Interviewer: What chemical problem does this site pose?

Designer: The target, a bacterial DUF3127 domain-containing protein, presents strands on which exposed aromatic rings lie among charged side chains. A binder has to cover the greasy surfaces while leaving those charges a partner or access to water.

Interviewer: The target sequence is: MEVSGKVKKVFETQTFDSGFRKRELIVTTEEQYPQHISIEFLQDKVDLLNDIIEGAAVKVSINLRGREWTNPEGVTRYFNSIVGWRLEKMDGQSASAPADMPSVPPVDMSSDSKGEDFDDLPF

The starting minibinder, 71 residues long, is: DEYMIFYWADKMAKVDPGFGVYFFIDEIGRAARSDRELYRLYRLGLRMFRRYGPRALRLLRRRFRELLRRR

Predicted structure:
């Protein structure tokens, strides 16, 4: 499961005396109605955010986690979490644009286009 | 998995400190394999719940004593 968009904010790593660490990342999706998705990176995964700056285009692999808990008075609550475990930068040399790679090659999408026309292939 | 106890307890305590305390005590009682480990987890919990105020700490201590009586 993945979330893609632009980095809106990278929070500082929070460390607890237990040795537990977490780091929050906010990603704004690039869709008609942008969503601001809070993703938490846990333990060693906090280091994935070391080189991430605001505005970077990213694709984040996530797991949805949830817990139900009932207190002694019988009240049940539900808690959800979006946990990041992998991050890919989508900008830089590789093309923040997927290189338009999909549109690239089949310059001759038509199967009968004998291609011609261009220099790179005399035929 | 031990860190997930603290992760969820803190997340719950931000919404309701009492919920976080109840969850924490139940989870360390289930997870600890020895009295030494139980006390270690409890002390770490005291440090974490300090940010949620003295009422949360009093509740944490009370629930821990109740846990000890049931063991």
């Amino acid at each position: 499961m993945e979330v893609s968009g632009k980095v809106k904010k990278v929070f500082e790593t929070q460390t607890f005396d237990s040795g537990f660490r977490k780091r929050e990342l906010i990603v704004t999706t690039e869709e008609q109605y942008p969503q601001h998705i809070s993703i938490e990176f846990l333990q060693d995964k906090v280091d994935l955010l070391n080189d991430i700056i605001e505005g970077a285009a990213v694709k984040v692999s996530i797991n949805l986690r949830g817990r139900e808990w009932t207190n002694p008075e019988g009240v049940t609550r539900y808690f959800n979490s979006i946990v990041g475990w992998r991050l890919e930068k989508m900008d830089g040399q590789s093309a923040s644009a997927p290189a338009d790679m999909p549109s690239v090659p089949p310059v001759d999408m038509s199967s009968d286009s004998k291609g011609e026309d261009f220099d790179d292939l005399p035929f | 998995d031990e860190y997930m106890i603290f992760y969820w307890a803190d997340k719950m305590a931000k919404v309701d400190p009492g919920f976080g305390v109840y969850f924490f005590i139940d989870e360390i009682g289930r997870a600890a394999r020895s009295d030494r480990e139980l006390y270690r987890l409890y002390r770490l919990g005291l440090r974490m719940f300090r940010r949620y105020g003295p009422r949360a700490l009093r509740l944490l201590r009370r629930r821990f004593r109740e846990l000890l009586r049931r063991r």

What do your answers rest on?

Designer: Every structure and binding effect here is a computed estimate, untested by experiment. Each candidate is compared with its parent, the best design so far.

Interviewer: Binder Y7 lies against target F20, K22 and L42 and hydrogen-bonds to E40 and S81. Binder W8 covers target R65, G66, R67, F79 and S81, while binder L44 touches target D17 and S18. Which direction does binding move with Y7H, W8N and L44R?

Designer: Downward, by prediction, so the parent stays. The candidate has no reliable placement on the target. Shrinking two well-connected aromatics probably costs packing, though L44R may contribute.

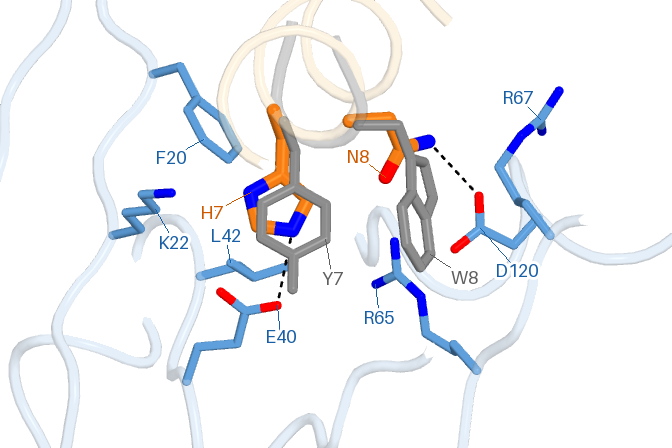
Y7H and W8N, with old side chains gray, new ones orange, and target residues including F20, E40 and R65 blue. Throughout, dashed lines are the polar contacts of just the one model drawn; the text goes by what most predictions agree on, which may be fewer bonds.

Interviewer: Binder D16 grazes target R77, and binder L44 meets the target's D17–S18 loop. My colleague thinks D16F with L44F binds more poorly than the parent. Is that true?

Designer: Yes, the prediction agrees. The new contacts are uncertain. Phenylalanine may suit that polar loop poorly, but either edit could be responsible.

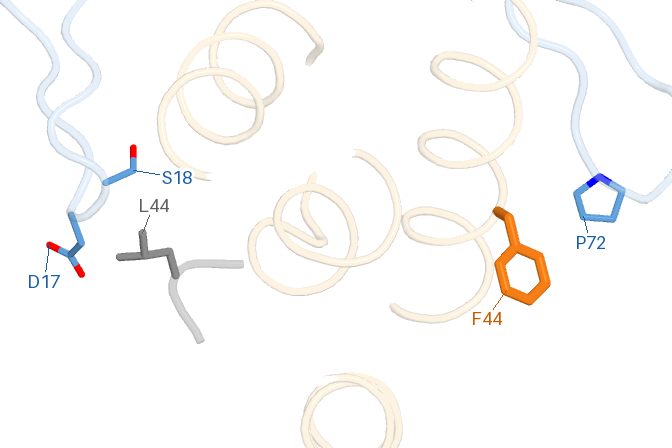
L44F, overlaid on the parent's pose, with target D17, S18 and P72.

Interviewer: Binder Y3 touches target F20 and Q43, binder F6 touches target S18, and binder Y7 bonds to target E40 and S81. Y3H, F6L and Y7D: keep or toss?

Designer: Toss; predicted binding worsens, and no convincing complex emerges. I suspect Y7D, which removes a ring and puts negative charge near target E40, but its effect isn't isolated.

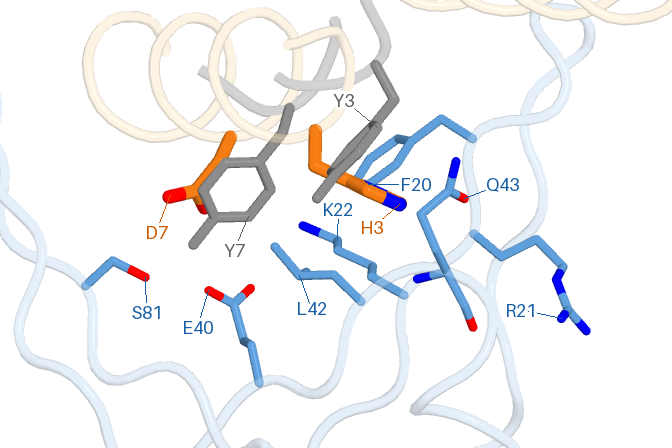
Y7D and Y3H, overlaid on the parent's pose, with target F20, E40, Q43 and S81.

Interviewer: Binder F19 nestles among target W69, N71, R77 and F79, and binder F23 rests on target R67 and W69. Would F19Y with F23Y be expected to raise or lower binding?

Designer: Lower it, most likely. The modeled arrangement is unreliable. Each edit adds only a hydroxyl, so perhaps one lacks room or is buried without a hydrogen-bond partner.

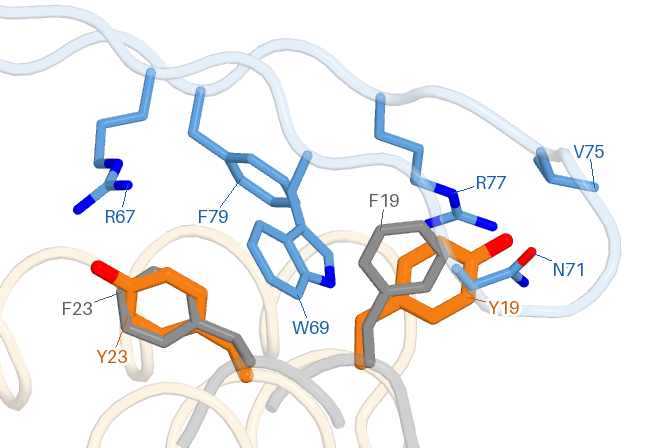
F19Y and F23Y, overlaid on the parent's pose, with target R67, W69 and F79.

Interviewer: Binder Y3 leans on target F20 and Q43, whereas binder G18 makes no lasting contact. Evaluate the effect of Y3N with G18D on affinity.

Designer: Predicted affinity increases, making this the parent. Binder N3 retains only target F20, and binder D18 finds no steady partner, so contacts don't explain the gain.

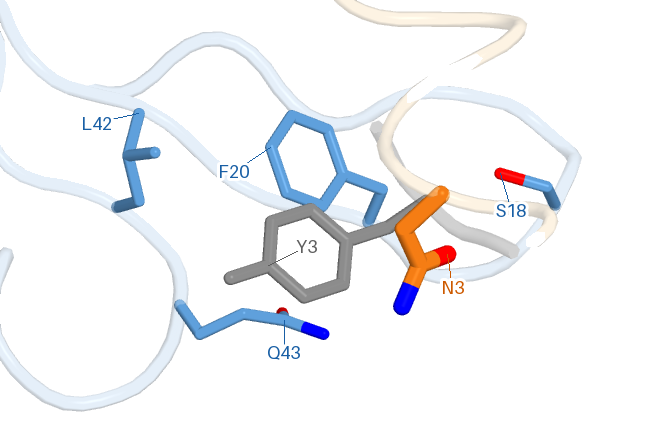
Y3N with target S18, F20, L42 and Q43.

Interviewer: Binder M12 touches target F79, and binder F23 covers target R67 and W69. Which way does binding move with M12W and F23E?

Designer: Sharply downward in the prediction, with no trustworthy fit. Tryptophan may crowd target F79, and glutamate would be a poor cover for the ring of target W69.

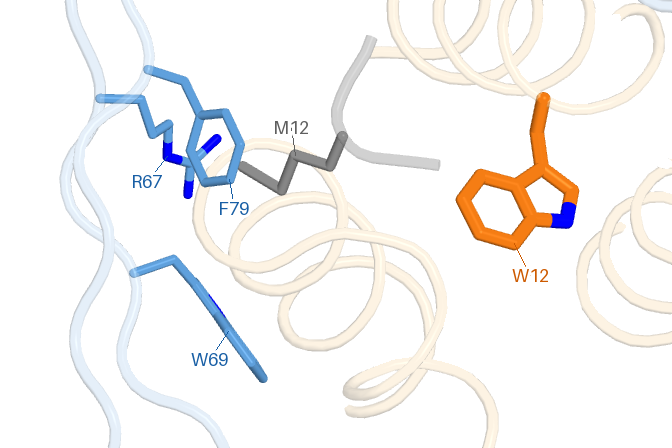
M12W, overlaid on the parent's pose, with target R67, W69 and F79.

Interviewer: Binder D1 has no steady partner, and binder D26 sits against target W69. My colleague expects D1S with D26Y to weaken binding. Do you?

Designer: No, it is predicted to bind more strongly and becomes the parent. Binder S1 touches target D117, and binder Y26 lies on target W69. Removing an acid near another acid may help, as may giving tryptophan an aromatic neighbor.

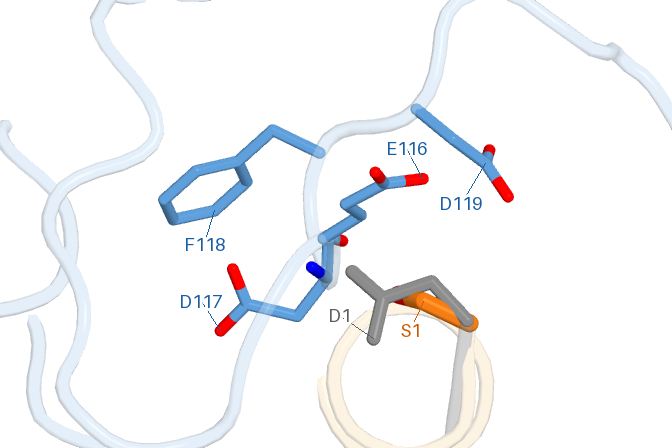
D1S, with the parent overlaid on the new pose, beside target E116, D117, F118 and D119.

Interviewer: Binder V15 touches target F79, binder Y26 target W69, and binder L44 target D17 and S18. V15E, Y26D and L44K: keep or toss?

Designer: Toss; computed binding worsens. Binder E15 keeps target F79 and adds a salt bridge to R77. Binder D26 still meets target W69, and binder K44 retains only target D17. Elsewhere, binder F6, Y7 and F19 lose target S18, L42 and V75, respectively. The new charge pair apparently cannot repay the lost packing.

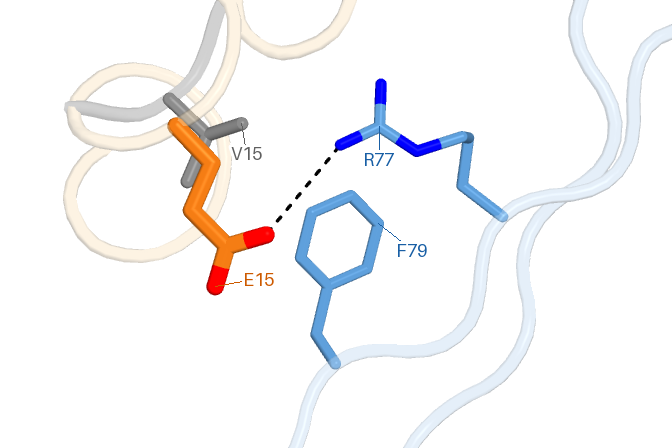
V15E with target R77 and F79.

Interviewer: Binder N3 touches target F20, and binder R51 just brushes target Q14. Relative to the parent, would N3W with R51T raise or lower binding?

Designer: Neither; expected binding is about the same, and the parent stays. Binder W3 reaches target F20, L42, Q43 and P122, but binder T51 has no steady partner and binder Y7 loses target K22. A wider footprint need not bring a net gain.

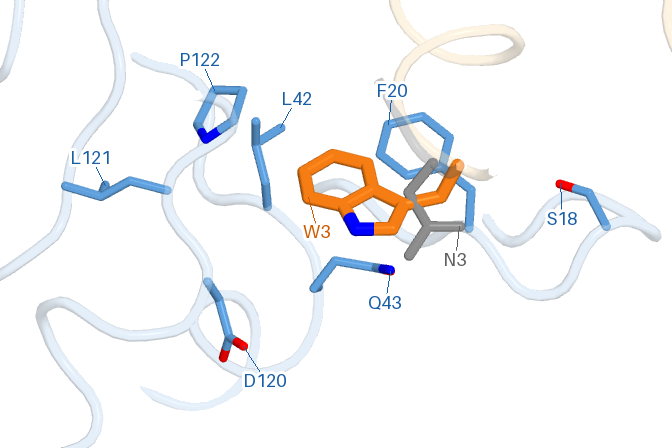
N3W with target F20, L42, Q43 and P122.

Interviewer: Binder N3 meets target F20, and binder M48 meets target F16. Evaluate N3P with M48F.

Designer: Modeled affinity decreases. Both contacts survive, binder P3 adds target L121, and binder M12 gains target W69, so contacts don't account for the drop. Proline might disturb the start of the first helix, or the rigid phenylalanine might fit less well than methionine.

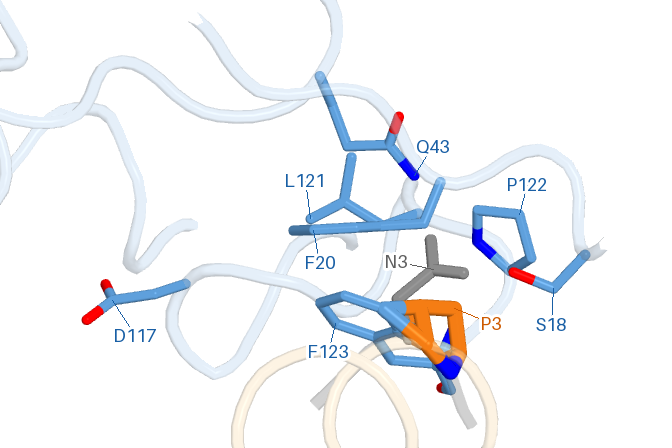
N3P with target F20, L121 and P122.

Interviewer: Binder R50 makes no lasting contact, and binder R63 skims target P72. Which direction does binding move with R50E and R63E?

Designer: Upward, by prediction, giving a new parent. Neither glutamate steadily touches the target, so the interface offers no explanation. They may ease repulsion within the binder's arginine-rich third and fourth helices.

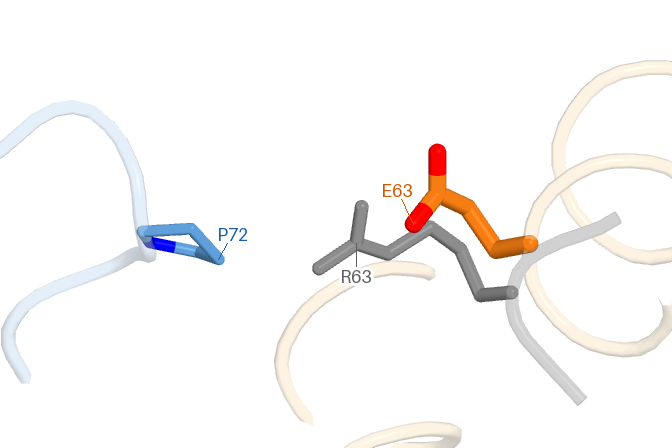
R63E with target P72.

Interviewer: Binder Y7 still bonds to target E40 and S81, and binder F19 sits among target W69, N71, V75, R77 and F79. Is Y7L with F19Y a poorer binder, as my colleague thinks?

Designer: Yes, far poorer in the prediction, with no dependable placement. Leucine cannot make tyrosine's side-chain hydrogen bonds. F19Y has also now appeared in two losing candidates, though never alone.

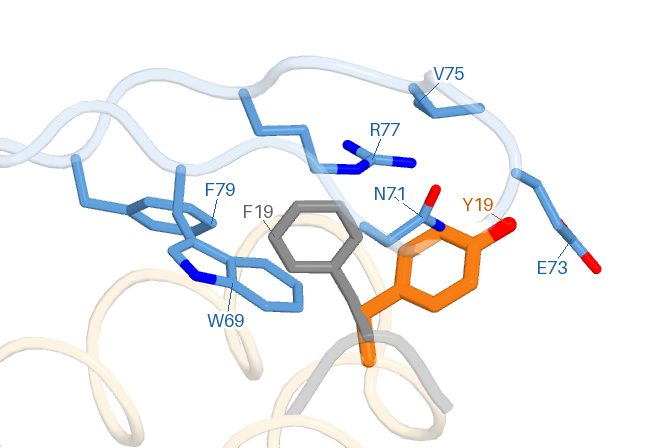
F19Y, overlaid on the parent's pose, with target W69, N71, V75, R77 and F79.

Interviewer: Binder N3 touches target F20. Binder W8 now rests on target R67, F79 and S81 and hydrogen-bonds to the backbone of target P122. N3V with W8F: keep or toss?

Designer: Toss; predicted binding worsens greatly. Binder V3 keeps target F20, but binder F8 touches only target R67 and F123. The smaller ring, lacking tryptophan's NH donor, is the likelier cause, although valine may share the blame.

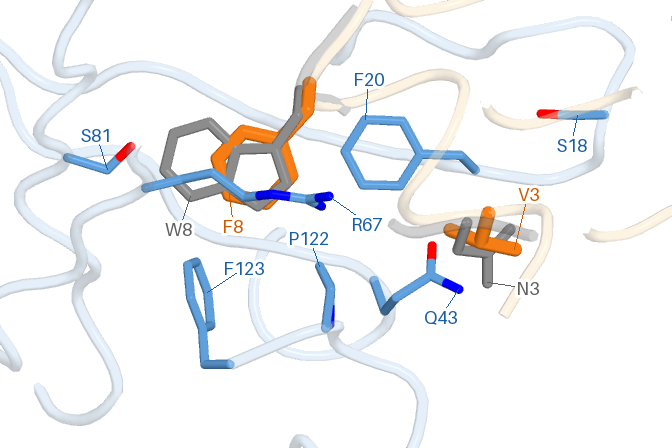
W8F and N3V with target F20, R67, S81, P122 and F123.

Interviewer: Binder M4 touches target P122, while binder K11 forms a salt bridge with target E40 and touches S81. Would M4Y with K11T raise or lower binding?

Designer: Neither; predicted binding is comparable, so the parent stands. Binder Y4 keeps target P122, binder T11 only grazes the target, and binder Y7 loses target K22 and E40. However, binder K14 now pairs with target E40, and binder R51 hydrogen-bonds to target Q14, which may compensate.

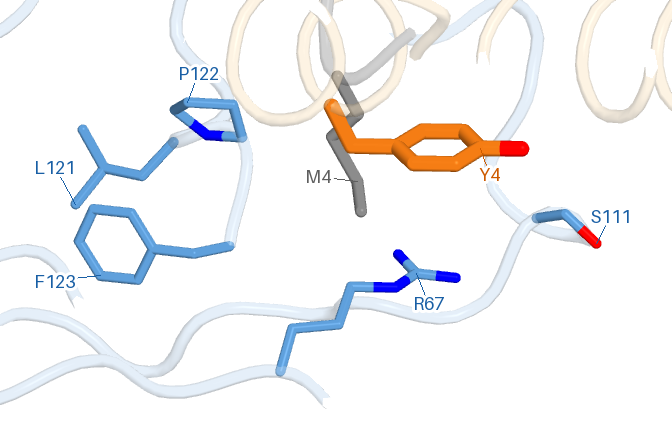
M4Y with target R67, L121, P122 and F123.

Interviewer: Binder M4 lies on target P122, and binder D10 touches target F16 while pairing with target K22. Evaluate M4V with D10F.

Designer: Computed affinity decreases steeply, and the binder finds no credible position. Losing the salt bridge is a plausible cause, though valine, a weaker helix former than methionine, could also matter.

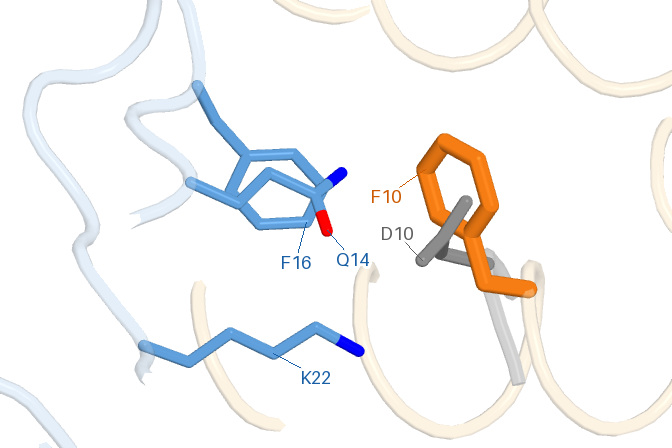
D10F, overlaid on the parent's pose, with target Q14, F16 and K22.

Interviewer: Binder D16, in a loop, now forms a salt bridge with target R77. Binder G20 and E37 have no steady target contacts. Which way does binding move with D16Y, G20A and E37M?

Designer: Upward in the prediction, so these edits are kept. Binder Y16 hydrogen-bonds to target R77 and lies against both R77 and F79, while binder V15 loses target F79. Tyrosine plausibly preserves a polar link while adding packing. Binder A20 and M37 make no lasting target contact, but could help by steadying their helices.

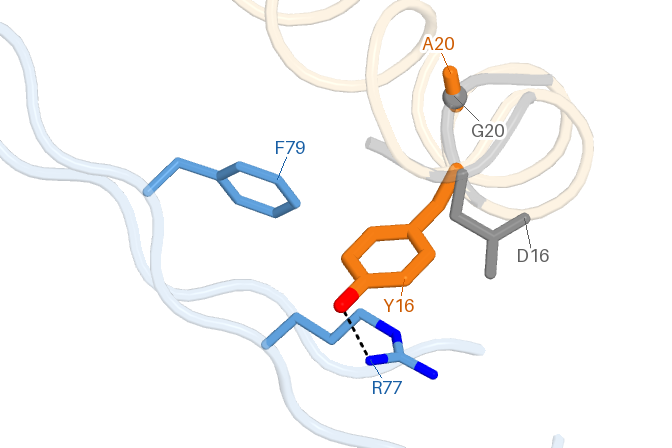
D16Y and G20A with target R77 and F79.

Interviewer: Which design comes out best overall?

Designer: That candidate, which is predicted to bind far better than the start, with a confidently modeled interface. It carries D1S, Y3N, D16Y, G18D, G20A, D26Y, E37M, R50E and R63E.

Its sequence is: SENMIFYWADKMAKVYPDFAVYFFIYEIGRAARSDRMLYRLYRLGLRMFERYGPRALRLLRREFRELLRRR

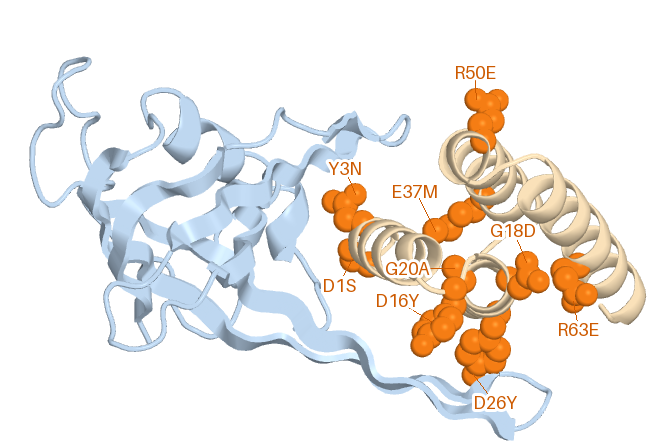
The final complex, with the target pale blue, the binder pale orange, and side chains that differ from the start as orange spheres.

Interviewer: What does this target want from a binder?

Designer: The predictions favor aromatics flanked by matched charges. On the binder's first helix, that means tyrosine at 7 to bond with target E40 and S81, and tryptophan at 8 to span target R65 through R67 and F79. Binder D10 pairs with target K22 and binder K11 with target E40, although binder K14 may substitute there.

Around target W69, R77 and F79, they favor phenylalanine at binder positions 19 and 23 and tyrosine at 16 and 26. Binder E27 and R47 pair with target R67 and D17, while binder M12, L44 and M48 supply nonpolar packing. Binder position 3 appears not to need a large ring, and glutamates at 50 and 63 are favored together, outside the steady contacts.

The predictions discourage shrinking binder Y7 or W8, making F19 or F23 more polar, removing the acid at 10, and trading packing for charge. Since every candidate combines edits, each single-position preference remains an inference.